The site on this Acinetobacter baumannii site-specific integrase posed a problem of mixed chemistry. Its helices exposed a patch of aliphatic and aromatic side chains interspersed with arginines and lysines, so a binder had to cover greasy surface while accommodating long, positively charged neighbours. All structures and outcomes here came from computational prediction, and none was confirmed by experiment.

Target sequence: MLDREILLKKWLDEYLLANKSNETIYTLKNSLNLFFEYTNLALEEIEASDIRTFIAYRAQNGVGVSPLKKNISAIRTFFHYLTKEKLI

Starting design, a minibinder of 94 residues: SKEEEELEKFYEEIDKKLEEIEKLAKDGSPEAKKEAENIKNDIVDLIKEIEFEELKYDKLSRELILDLAEYAVKQVKKKGEEEKDKKGKKGKNN

In silico complex, binder last:
């Protein structure tokens, strides 16, 4: 069973080590925290439809294009990292 | 790597186009609506040209980008309706 919080921290630490700005890291962290607050699914249980449903939910609640774009980018990049590292 | 750089450039271009549509939502004019649709169609064309090798979420990425582009166009249309109401401009209504 994968620990969502541990892997999120590991991923964000990669950005810190790559000397990315605090603003960038904060934006990524907030996006993933919003997603994790939305769903209780384990990382290996999350399917594409779960991510799409989260984005649709935020849009229905009046979230603008720019925050939604950031949400999509952060979630895509996190799961890409998990896949490339063979953690899922 | 070369594949990662190409994918990053693709998302950067998509992000720029979505930002253009978002800016048009501040206007909401008929011209802004038409331009927003054109930019959305450009996003569709970009998606057709890209391949996502090794990405588990290839279909997801395309669907989310299209959904977001549609949402952005809807915001431009929403702004146009609000401007009509505020100015009292109505098509065939008196």
């Amino acid at each position: 069973m994968l620990d969502r919080e541990i892997l999120l921290k590991k991923w964000l630490d990669e950005y810190l080590l790559a000397n990315k700005s605090n603003e960038t890291i904060y934006t990524l962290k907030n996006s993933l925290n919003l997603f994790f607050e939305y769903t209780n699914l384990a990382l290996e249980e999350i399917e594409a439809s779960d991510i799409r449903t989260f984005i649709a939910y935020r849009a229905q609640n009046g979230v603008g294009v720019s925050p939604l774009k950031k949400n999509i980018s952060a979630i895509r990049t996190f799961f890409h990292y998990l896949t490339k590292e063979k953690l899922i | 790597s070369k594949e990662e750089e190409e994918l990053e450039k693709f998302y950067e271009e998509i992000d720029k186009k979505l930002e253009e549509i978002e800016k048009l939502a501040k206007d909401g004019s008929p011209e802004a609506k038409k331009e927003a649709e054109n930019i959305k169609n450009d996003i569709v064309d970009l998606i057709k040209e890209i391949e996502f090798e090794e990405l588990k979420y290839d279909k997801l990425s395309r669907e989310l980008i299209l959904d977001l582009a549609e949402y952005a166009v809807k915001q431009v249309k929403k702004k146009g309706e609000e401007e009509k109401d505020k100015k009292g401009k109505k098509g065939k209504n008196n």

The binder met the target with its first and third helices and a loop. Each round made one or two swaps in the best design so far, the incumbent, and was compared with it.

## Round 1: positions 33 and 61

The swaps were p.Lys33Ile and p.Ser61Ala. Binder Lys33, in helix 2, had no stable target contact, while Ser61, in helix 3, grazed target Arg76. The variant ranked far higher and became the incumbent. Ala61 packed against Arg76, binder Asp58 gained a salt bridge to that arginine, and Ile33 stayed off the interface. A methyl group may suit the arginine's hydrocarbon stem better than a hydroxyl, although neither swap was tested alone.

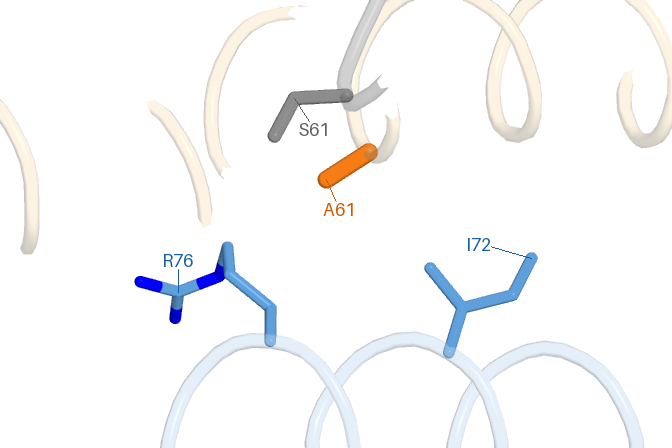
The p.Ser61Ala swap, with the old side chain gray, the new one orange, and target Ile72 and Arg76 blue. Each close-up shows one of several predicted models, with close polar atoms joined by dashes; the text goes by what most predictions agree on, which may be fewer bonds.

## Round 2: position 58

The swap p.Asp58His replaced the helix 3 aspartate that paired with target Arg76. The modelled interaction got weaker, and the incumbent stayed. His58 lay against Arg76 and hydrogen-bonded to target His80, which apparently did not make up for the lost charge pair.

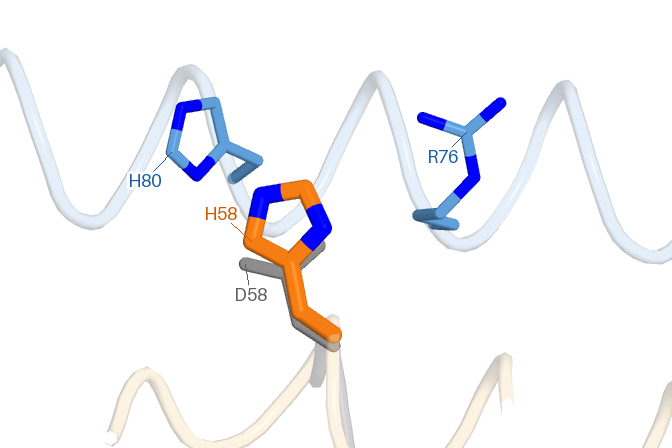
The p.Asp58His swap beside target Arg76 and His80.

## Round 3: positions 19 and 58

This round combined p.Glu19Met and p.Asp58Leu. Binder Glu19, in helix 1, had formed a salt bridge with target Lys69, as Asp58 had with target Arg76. The pair was predicted to diminish binding greatly and was dropped. Met19 made no lasting contact, Leu58 rested on target Arg76 and His80, and binder Leu55 lost His80. Removing two carboxylates from a basic surface was the likely cost.

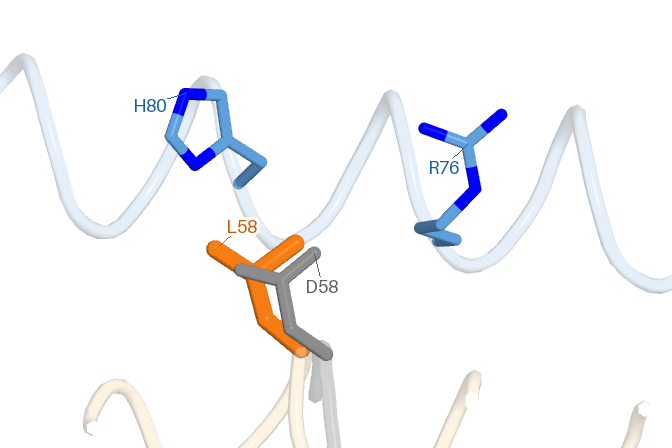
The p.Asp58Leu swap with target Arg76 and His80.

## Round 4: positions 61 and 68

Next came p.Ala61Ser and p.Leu68Ala, both in helix 3. Binder Ala61 had touched target Arg76, and binder Leu68 had sat among target Val65, Leu68, Lys69 and Ile72. The variant ranked far below the incumbent. It could not be placed reliably on the target, so its contacts were unknown. Shortening the leucine plausibly removed central hydrophobic packing, though the serine may have contributed.

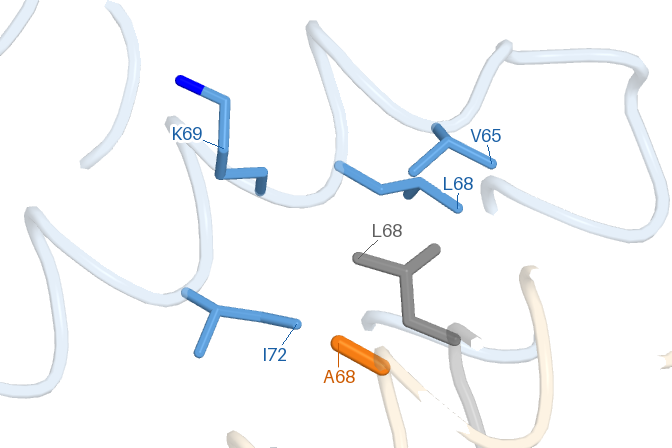
The binder's p.Leu68Ala swap with target Val65, Leu68, Lys69 and Ile72.

## Round 5: positions 61 and 68

The same positions received p.Ala61Ile and p.Leu68His, replacing the alanine against target Arg76 and the leucine on the patch around target Val65 and Ile72. This design was predicted to bind far more weakly and was discarded. Again no dependable binding arrangement emerged. Isoleucine may have crowded the arginine, or histidine may have been too polar for the patch.

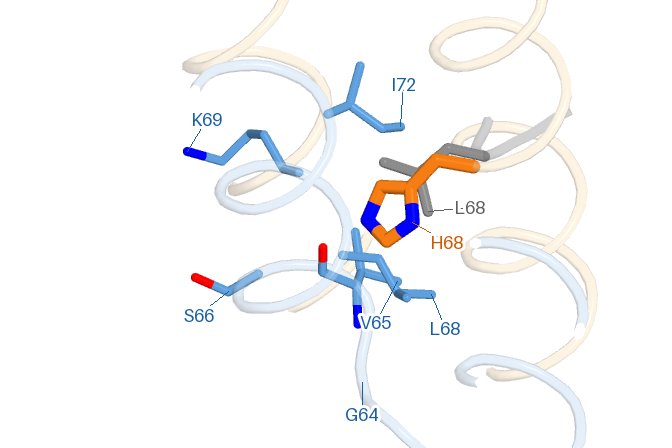
The binder's p.Leu68His swap, laid onto the earlier design's pose, with target Val65, Leu68, Lys69 and Ile72.

## Round 6: position 54

The single swap p.Glu54Pro altered a binder loop residue with no persistent target contact. It was predicted to boost binding and was carried forward. Pro54 made no stable contact either, so contacts did not explain the gain. Proline restricts the backbone and may have steadied the loop leading into binder Tyr57 and Asp58.

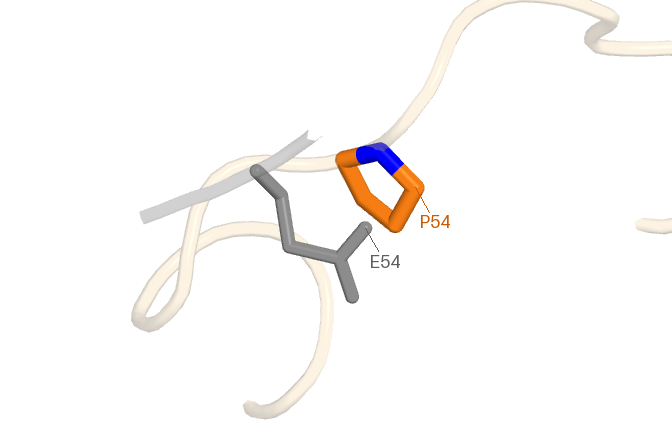
The p.Glu54Pro swap, with no target residue near enough to be drawn.

## Round 7: positions 15 and 57

Here p.Asp15Glu accompanied p.Tyr57Phe. Binder Asp15 had lain against target Lys69, and binder Tyr57 against target Ile51, Phe79 and Ile88. The variant ranked lower, leaving the incumbent in place. Glu15 kept Lys69 and added a hydrogen bond to target Ser73, while Phe57 kept Ile51 and Phe79 but lost Ile88. The tyrosine's extra reach may have mattered, or the longer acid may have fitted less well.

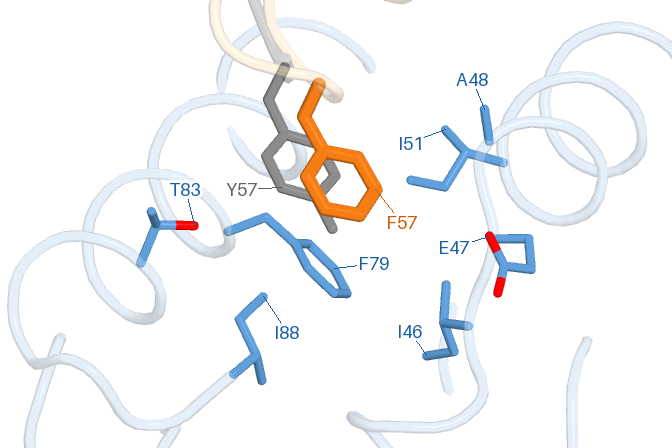
The p.Tyr57Phe swap among target residues including Ile51, Phe79 and Ile88.

## Round 8: positions 7 and 62

The swaps p.Leu7Lys, in helix 1, and p.Arg62Leu, in helix 3, replaced residues that had no regular contact with the target. The modelled interaction got stronger, and both entered the incumbent. Lys7 only brushed target Arg76 and His80, and Leu62 remained off the interface. Elsewhere, binder Glu19 gained packing against target Lys69, and binder Tyr57 against target Arg76. The benefit may have been indirect, through how the helices settled, and could not be assigned to either swap.

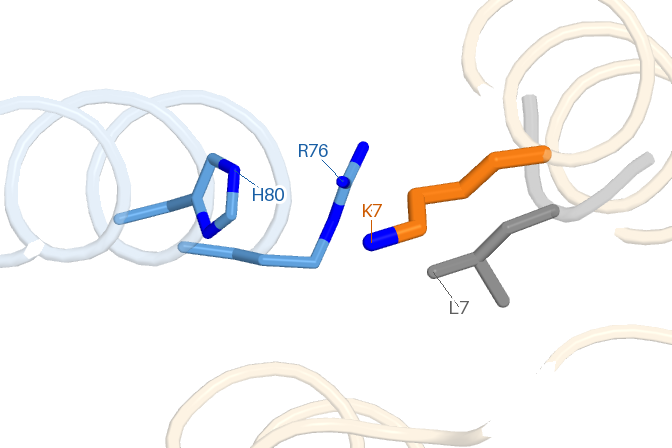
The p.Leu7Lys swap near target Arg76 and His80.

## Round 9: positions 11 and 72

This round paired p.Tyr11Glu with p.Ala72Phe. Binder Tyr11 had leaned on target Arg76, and binder Ala72 on target Val65. The design ranked far lower and was not kept. Glu11 formed a salt bridge with target Lys69, and Phe72 covered target Gly64, Val65 and Leu68. However, binder Glu4 lost its salt bridge to target Lys84, and binder Glu22 its hydrogen bond to the backbone of target Ser66. Losing one ring or inserting the other may have shifted helix 1.

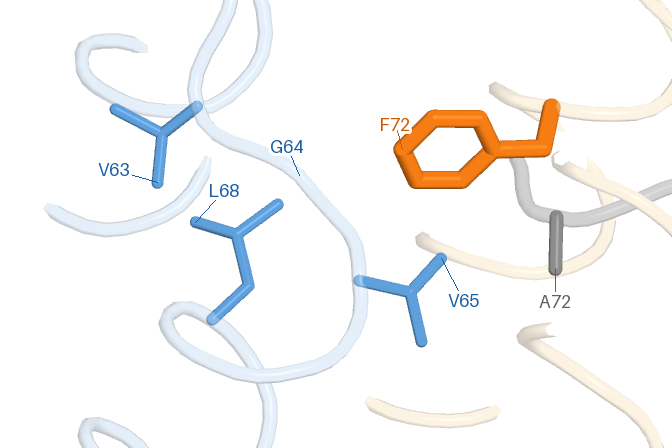
The p.Ala72Phe swap beside target Val63, Gly64, Val65 and Leu68.

## Round 10: positions 18 and 58

Two glutamates were introduced by p.Leu18Glu and p.Asp58Glu. Binder Leu18 had packed against target Lys69, and Asp58 had held the salt bridge to target Arg76. The modelled interaction got much weaker, so the incumbent stood. Glu18 still touched Lys69 without forming a salt bridge, while Glu58 lost Arg76 and merely skimmed target His80. Charge alone seemed insufficient at position 58, although the loss of hydrophobic Leu18 may also have counted.

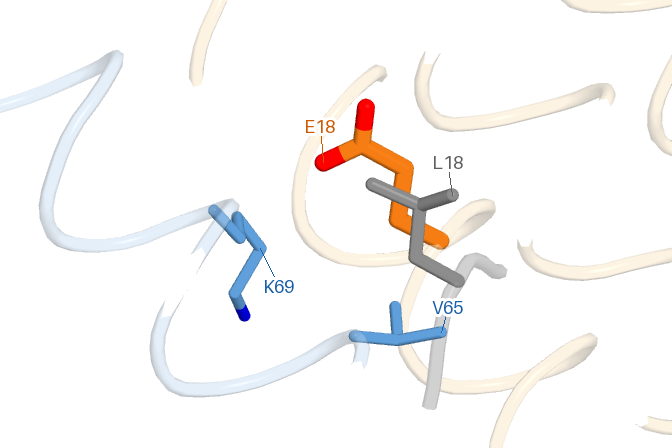
The p.Leu18Glu swap with target Val65 and Lys69.

## Round 11: positions 11 and 71

The swaps were p.Tyr11Arg and p.Tyr71Phe. Binder Tyr11 had rested on target Arg76. Binder Tyr71 had covered target Ala59, Val65 and Leu68 and hydrogen-bonded to the backbone of target Val63. Together the swaps were predicted to diminish binding sharply, and neither was retained. Arg11 put a positive charge close to Arg76, and Phe71 kept the packing but lacked the hydrogen bond. Repulsion and the missing hydroxyl were both plausible causes.

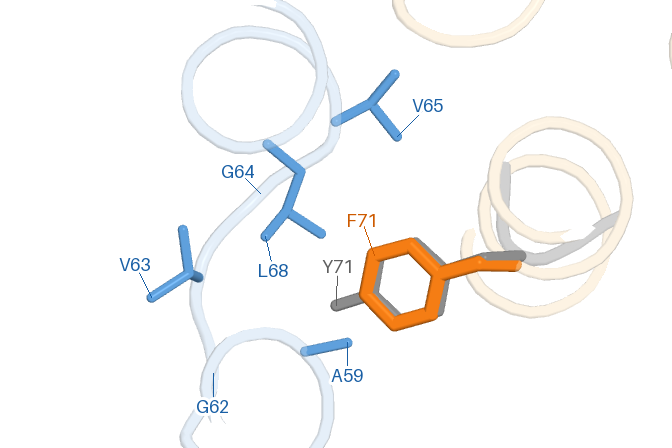
The p.Tyr71Phe swap among target residues including Ala59, Val63, Val65 and Leu68.

## Round 12: position 68

On its own, p.Leu68Phe changed the binder leucine that now touched target Val65, Leu68 and Lys69. The variant ranked far lower, and leucine stayed. Phe68 kept those partners and reached target Ile55, but binder Ala61 lost target Arg76 and binder Tyr57 lost target Ile88. The site seemed to favor leucine's size and shape, with the larger ring disturbing packing further along helix 3.

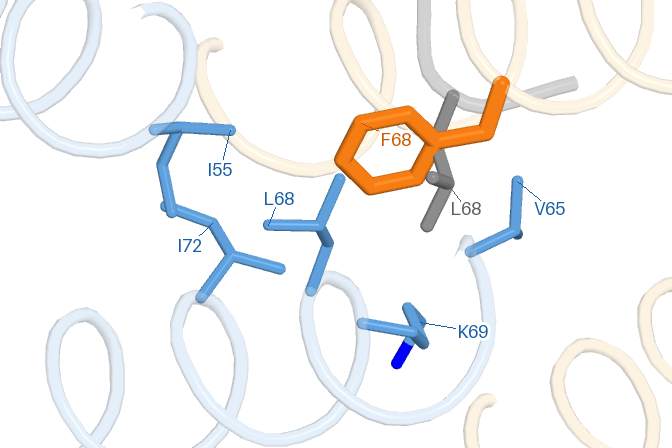
The binder's p.Leu68Phe swap with target Ile55, Val65, Leu68, Lys69 and Ile72.

## Round 13: positions 15 and 64

Here p.Asp15Glu was combined with p.Leu64Ile. Binder Asp15 had touched target Lys69, and binder Leu64 had nestled against target Arg52, Ile55 and Ile72. The design was predicted to bind more weakly and was set aside. Both new residues kept the same partners, so their own contacts did not explain the decline. Binder Glu4 lost target Lys84 and binder Tyr57 lost target Arg76, which suggested a subtle change in fit.

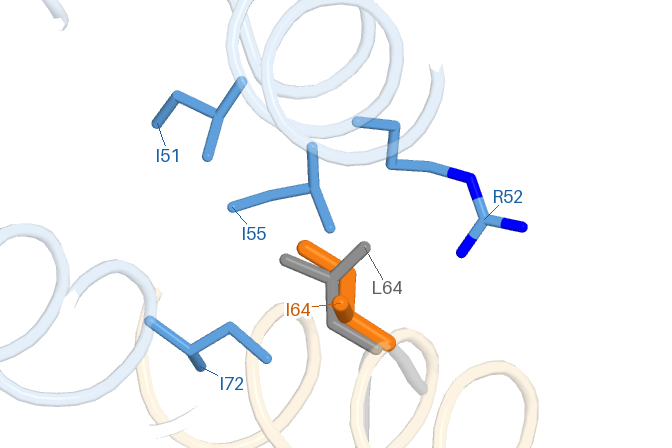
The p.Leu64Ile swap with target Ile51, Arg52, Ile55 and Ile72.

## Round 14: positions 64 and 83

Helix 3 received p.Leu64Phe and p.Glu83Lys. Binder Leu64 had contacted target Arg52, Ile55 and Ile72, whereas binder Glu83 had no consistent partner on the target. The modelled interaction became far weaker, and the incumbent remained. Phe64 added target Ile51, Lys83 stayed off the interface, and target Lys69 exchanged packing with binder Glu19 for a salt bridge with binder Asp15. The contacts gave no clear cause, though position 64 may have needed leucine's particular shape.

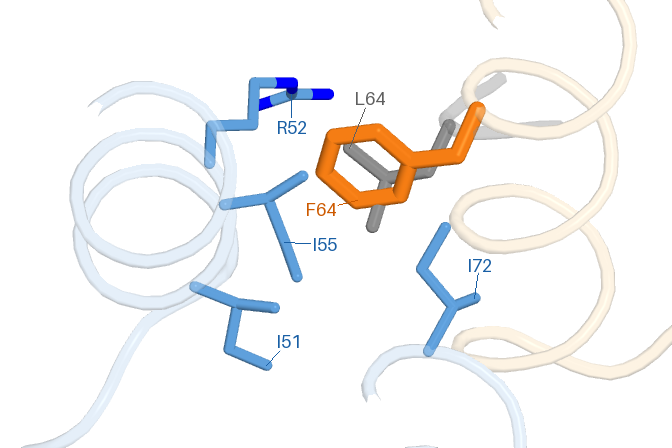
The p.Leu64Phe swap beside target Ile51, Arg52, Ile55 and Ile72.

## Round 15: position 19

The swap p.Glu19Tyr replaced a helix 1 glutamate that lay against target Lys69. The variant ranked about level with the incumbent, which was kept. Tyr19 only grazed target Ser66, while binder Asp15 gained a salt bridge to Lys69. The neighbouring acid may have compensated for the missing glutamate.

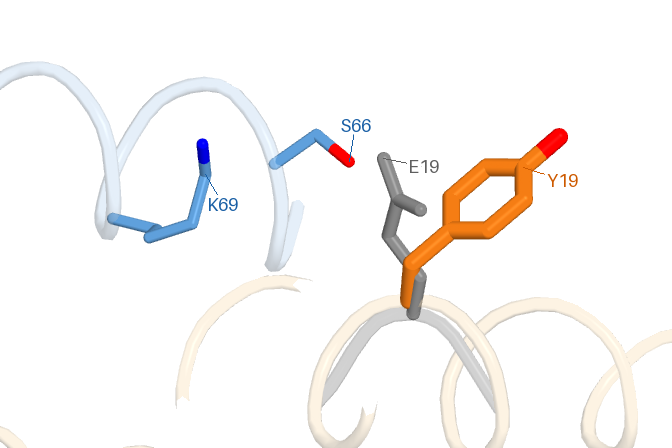
The p.Glu19Tyr swap near target Ser66 and Lys69.

## Round 16: positions 64 and 68

Two binder leucines changed through p.Leu64Val and p.Leu68Tyr. The first had touched target Arg52, Ile55 and Ile72, and the second target Val65, Leu68 and Lys69. The variant was predicted to bind much more weakly and was dropped. Its placement was too uncertain for contacts to be read. A shortened side chain one turn from a bulkier, more polar one probably spoiled the fit of this helical face.

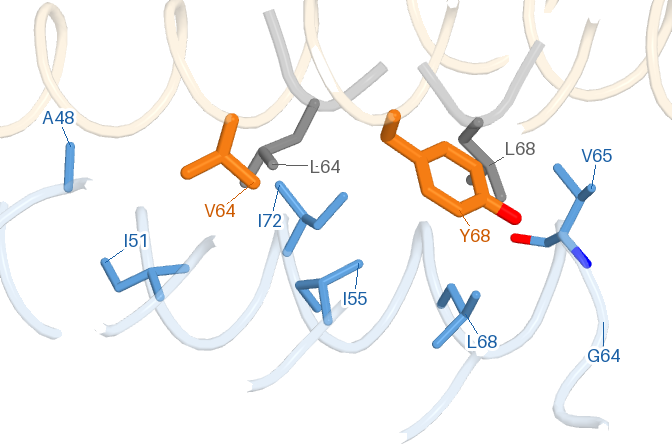
The binder's p.Leu68Tyr and p.Leu64Val swaps with target residues including Ile51, Ile55, Val65, Leu68 and Ile72.

## Round 17: positions 11 and 61

The swaps p.Tyr11Gln and p.Ala61Ser changed two binder residues that both packed against target Arg76. The result ranked far lower, and the incumbent held. Gln11 had no stable contact, and Ser61 only brushed target Ile72 and Arg76. Binder Glu4, Glu19 and Tyr57 also lost target Lys84, Lys69 and Arg76, respectively. The polar replacements probably loosened the packing around the arginine, though their shares could not be separated.

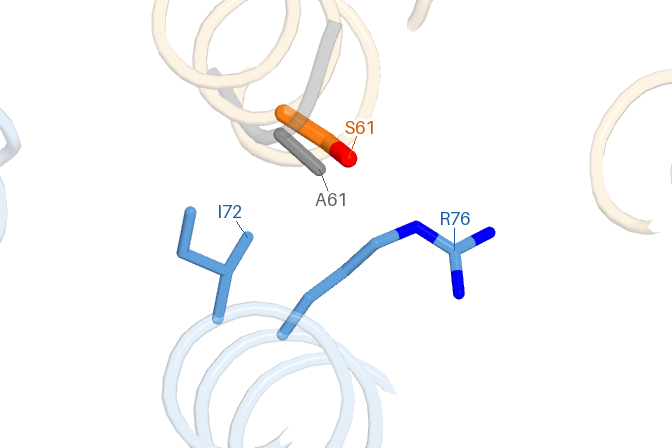
The p.Ala61Ser swap with target Ile72 and Arg76.

## The resulting design and the target's preferences

The best design overall was the incumbent from round 8, which ranked far higher than the start and had a confidently predicted interface. It carried p.Leu7Lys, p.Lys33Ile, p.Glu54Pro, p.Ser61Ala and p.Arg62Leu.

Final sequence: SKEEEEKEKFYEEIDKKLEEIEKLAKDGSPEAIKEAENIKNDIVDLIKEIEFEPLKYDKLALELILDLAEYAVKQVKKKGEEEKDKKGKKGKNN

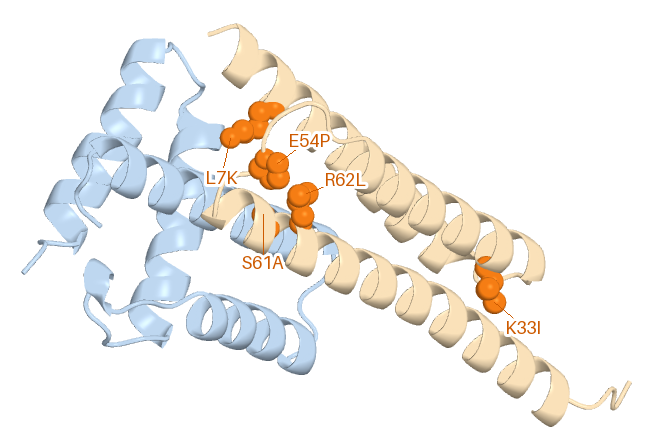
The whole final complex, with the target pale blue, the binder pale orange and the side chains that differ from the start as orange spheres.

The predictions favored a closely fitted hydrophobic face on helix 3. Binder Leu64 lay against target Arg52, Ile55 and Ile72, and binder Leu68 against target Val65, Leu68 and Lys69. Every variant that replaced either leucine ranked lower, although only p.Leu68Phe was tested alone. Tyrosines flanked this face, with binder Tyr57 reaching target Phe79 and Ile88, and binder Tyr71 hydrogen-bonding to the backbone of target Val63. The evidence for their hydroxyls came only from paired swaps.

Around target Arg76, the favored binder residues were an aspartate at 58 for the salt bridge, a small nonpolar alanine at 61 and an aromatic tyrosine at 11. Acids lined the rim, where binder Glu4 paired with target Lys84, binder Glu63 paired with target Arg52, and binder Glu22 hydrogen-bonded to target Ser66. Binder position 19 tolerated tyrosine, and proline was preferred over glutamate at loop position 54.

The predictions argued against resizing the central leucines, replacing binder Asp58 even with glutamate, and putting charged or flexible polar side chains at binder position 11. They favored keeping the large contact residues and making adjustments around them.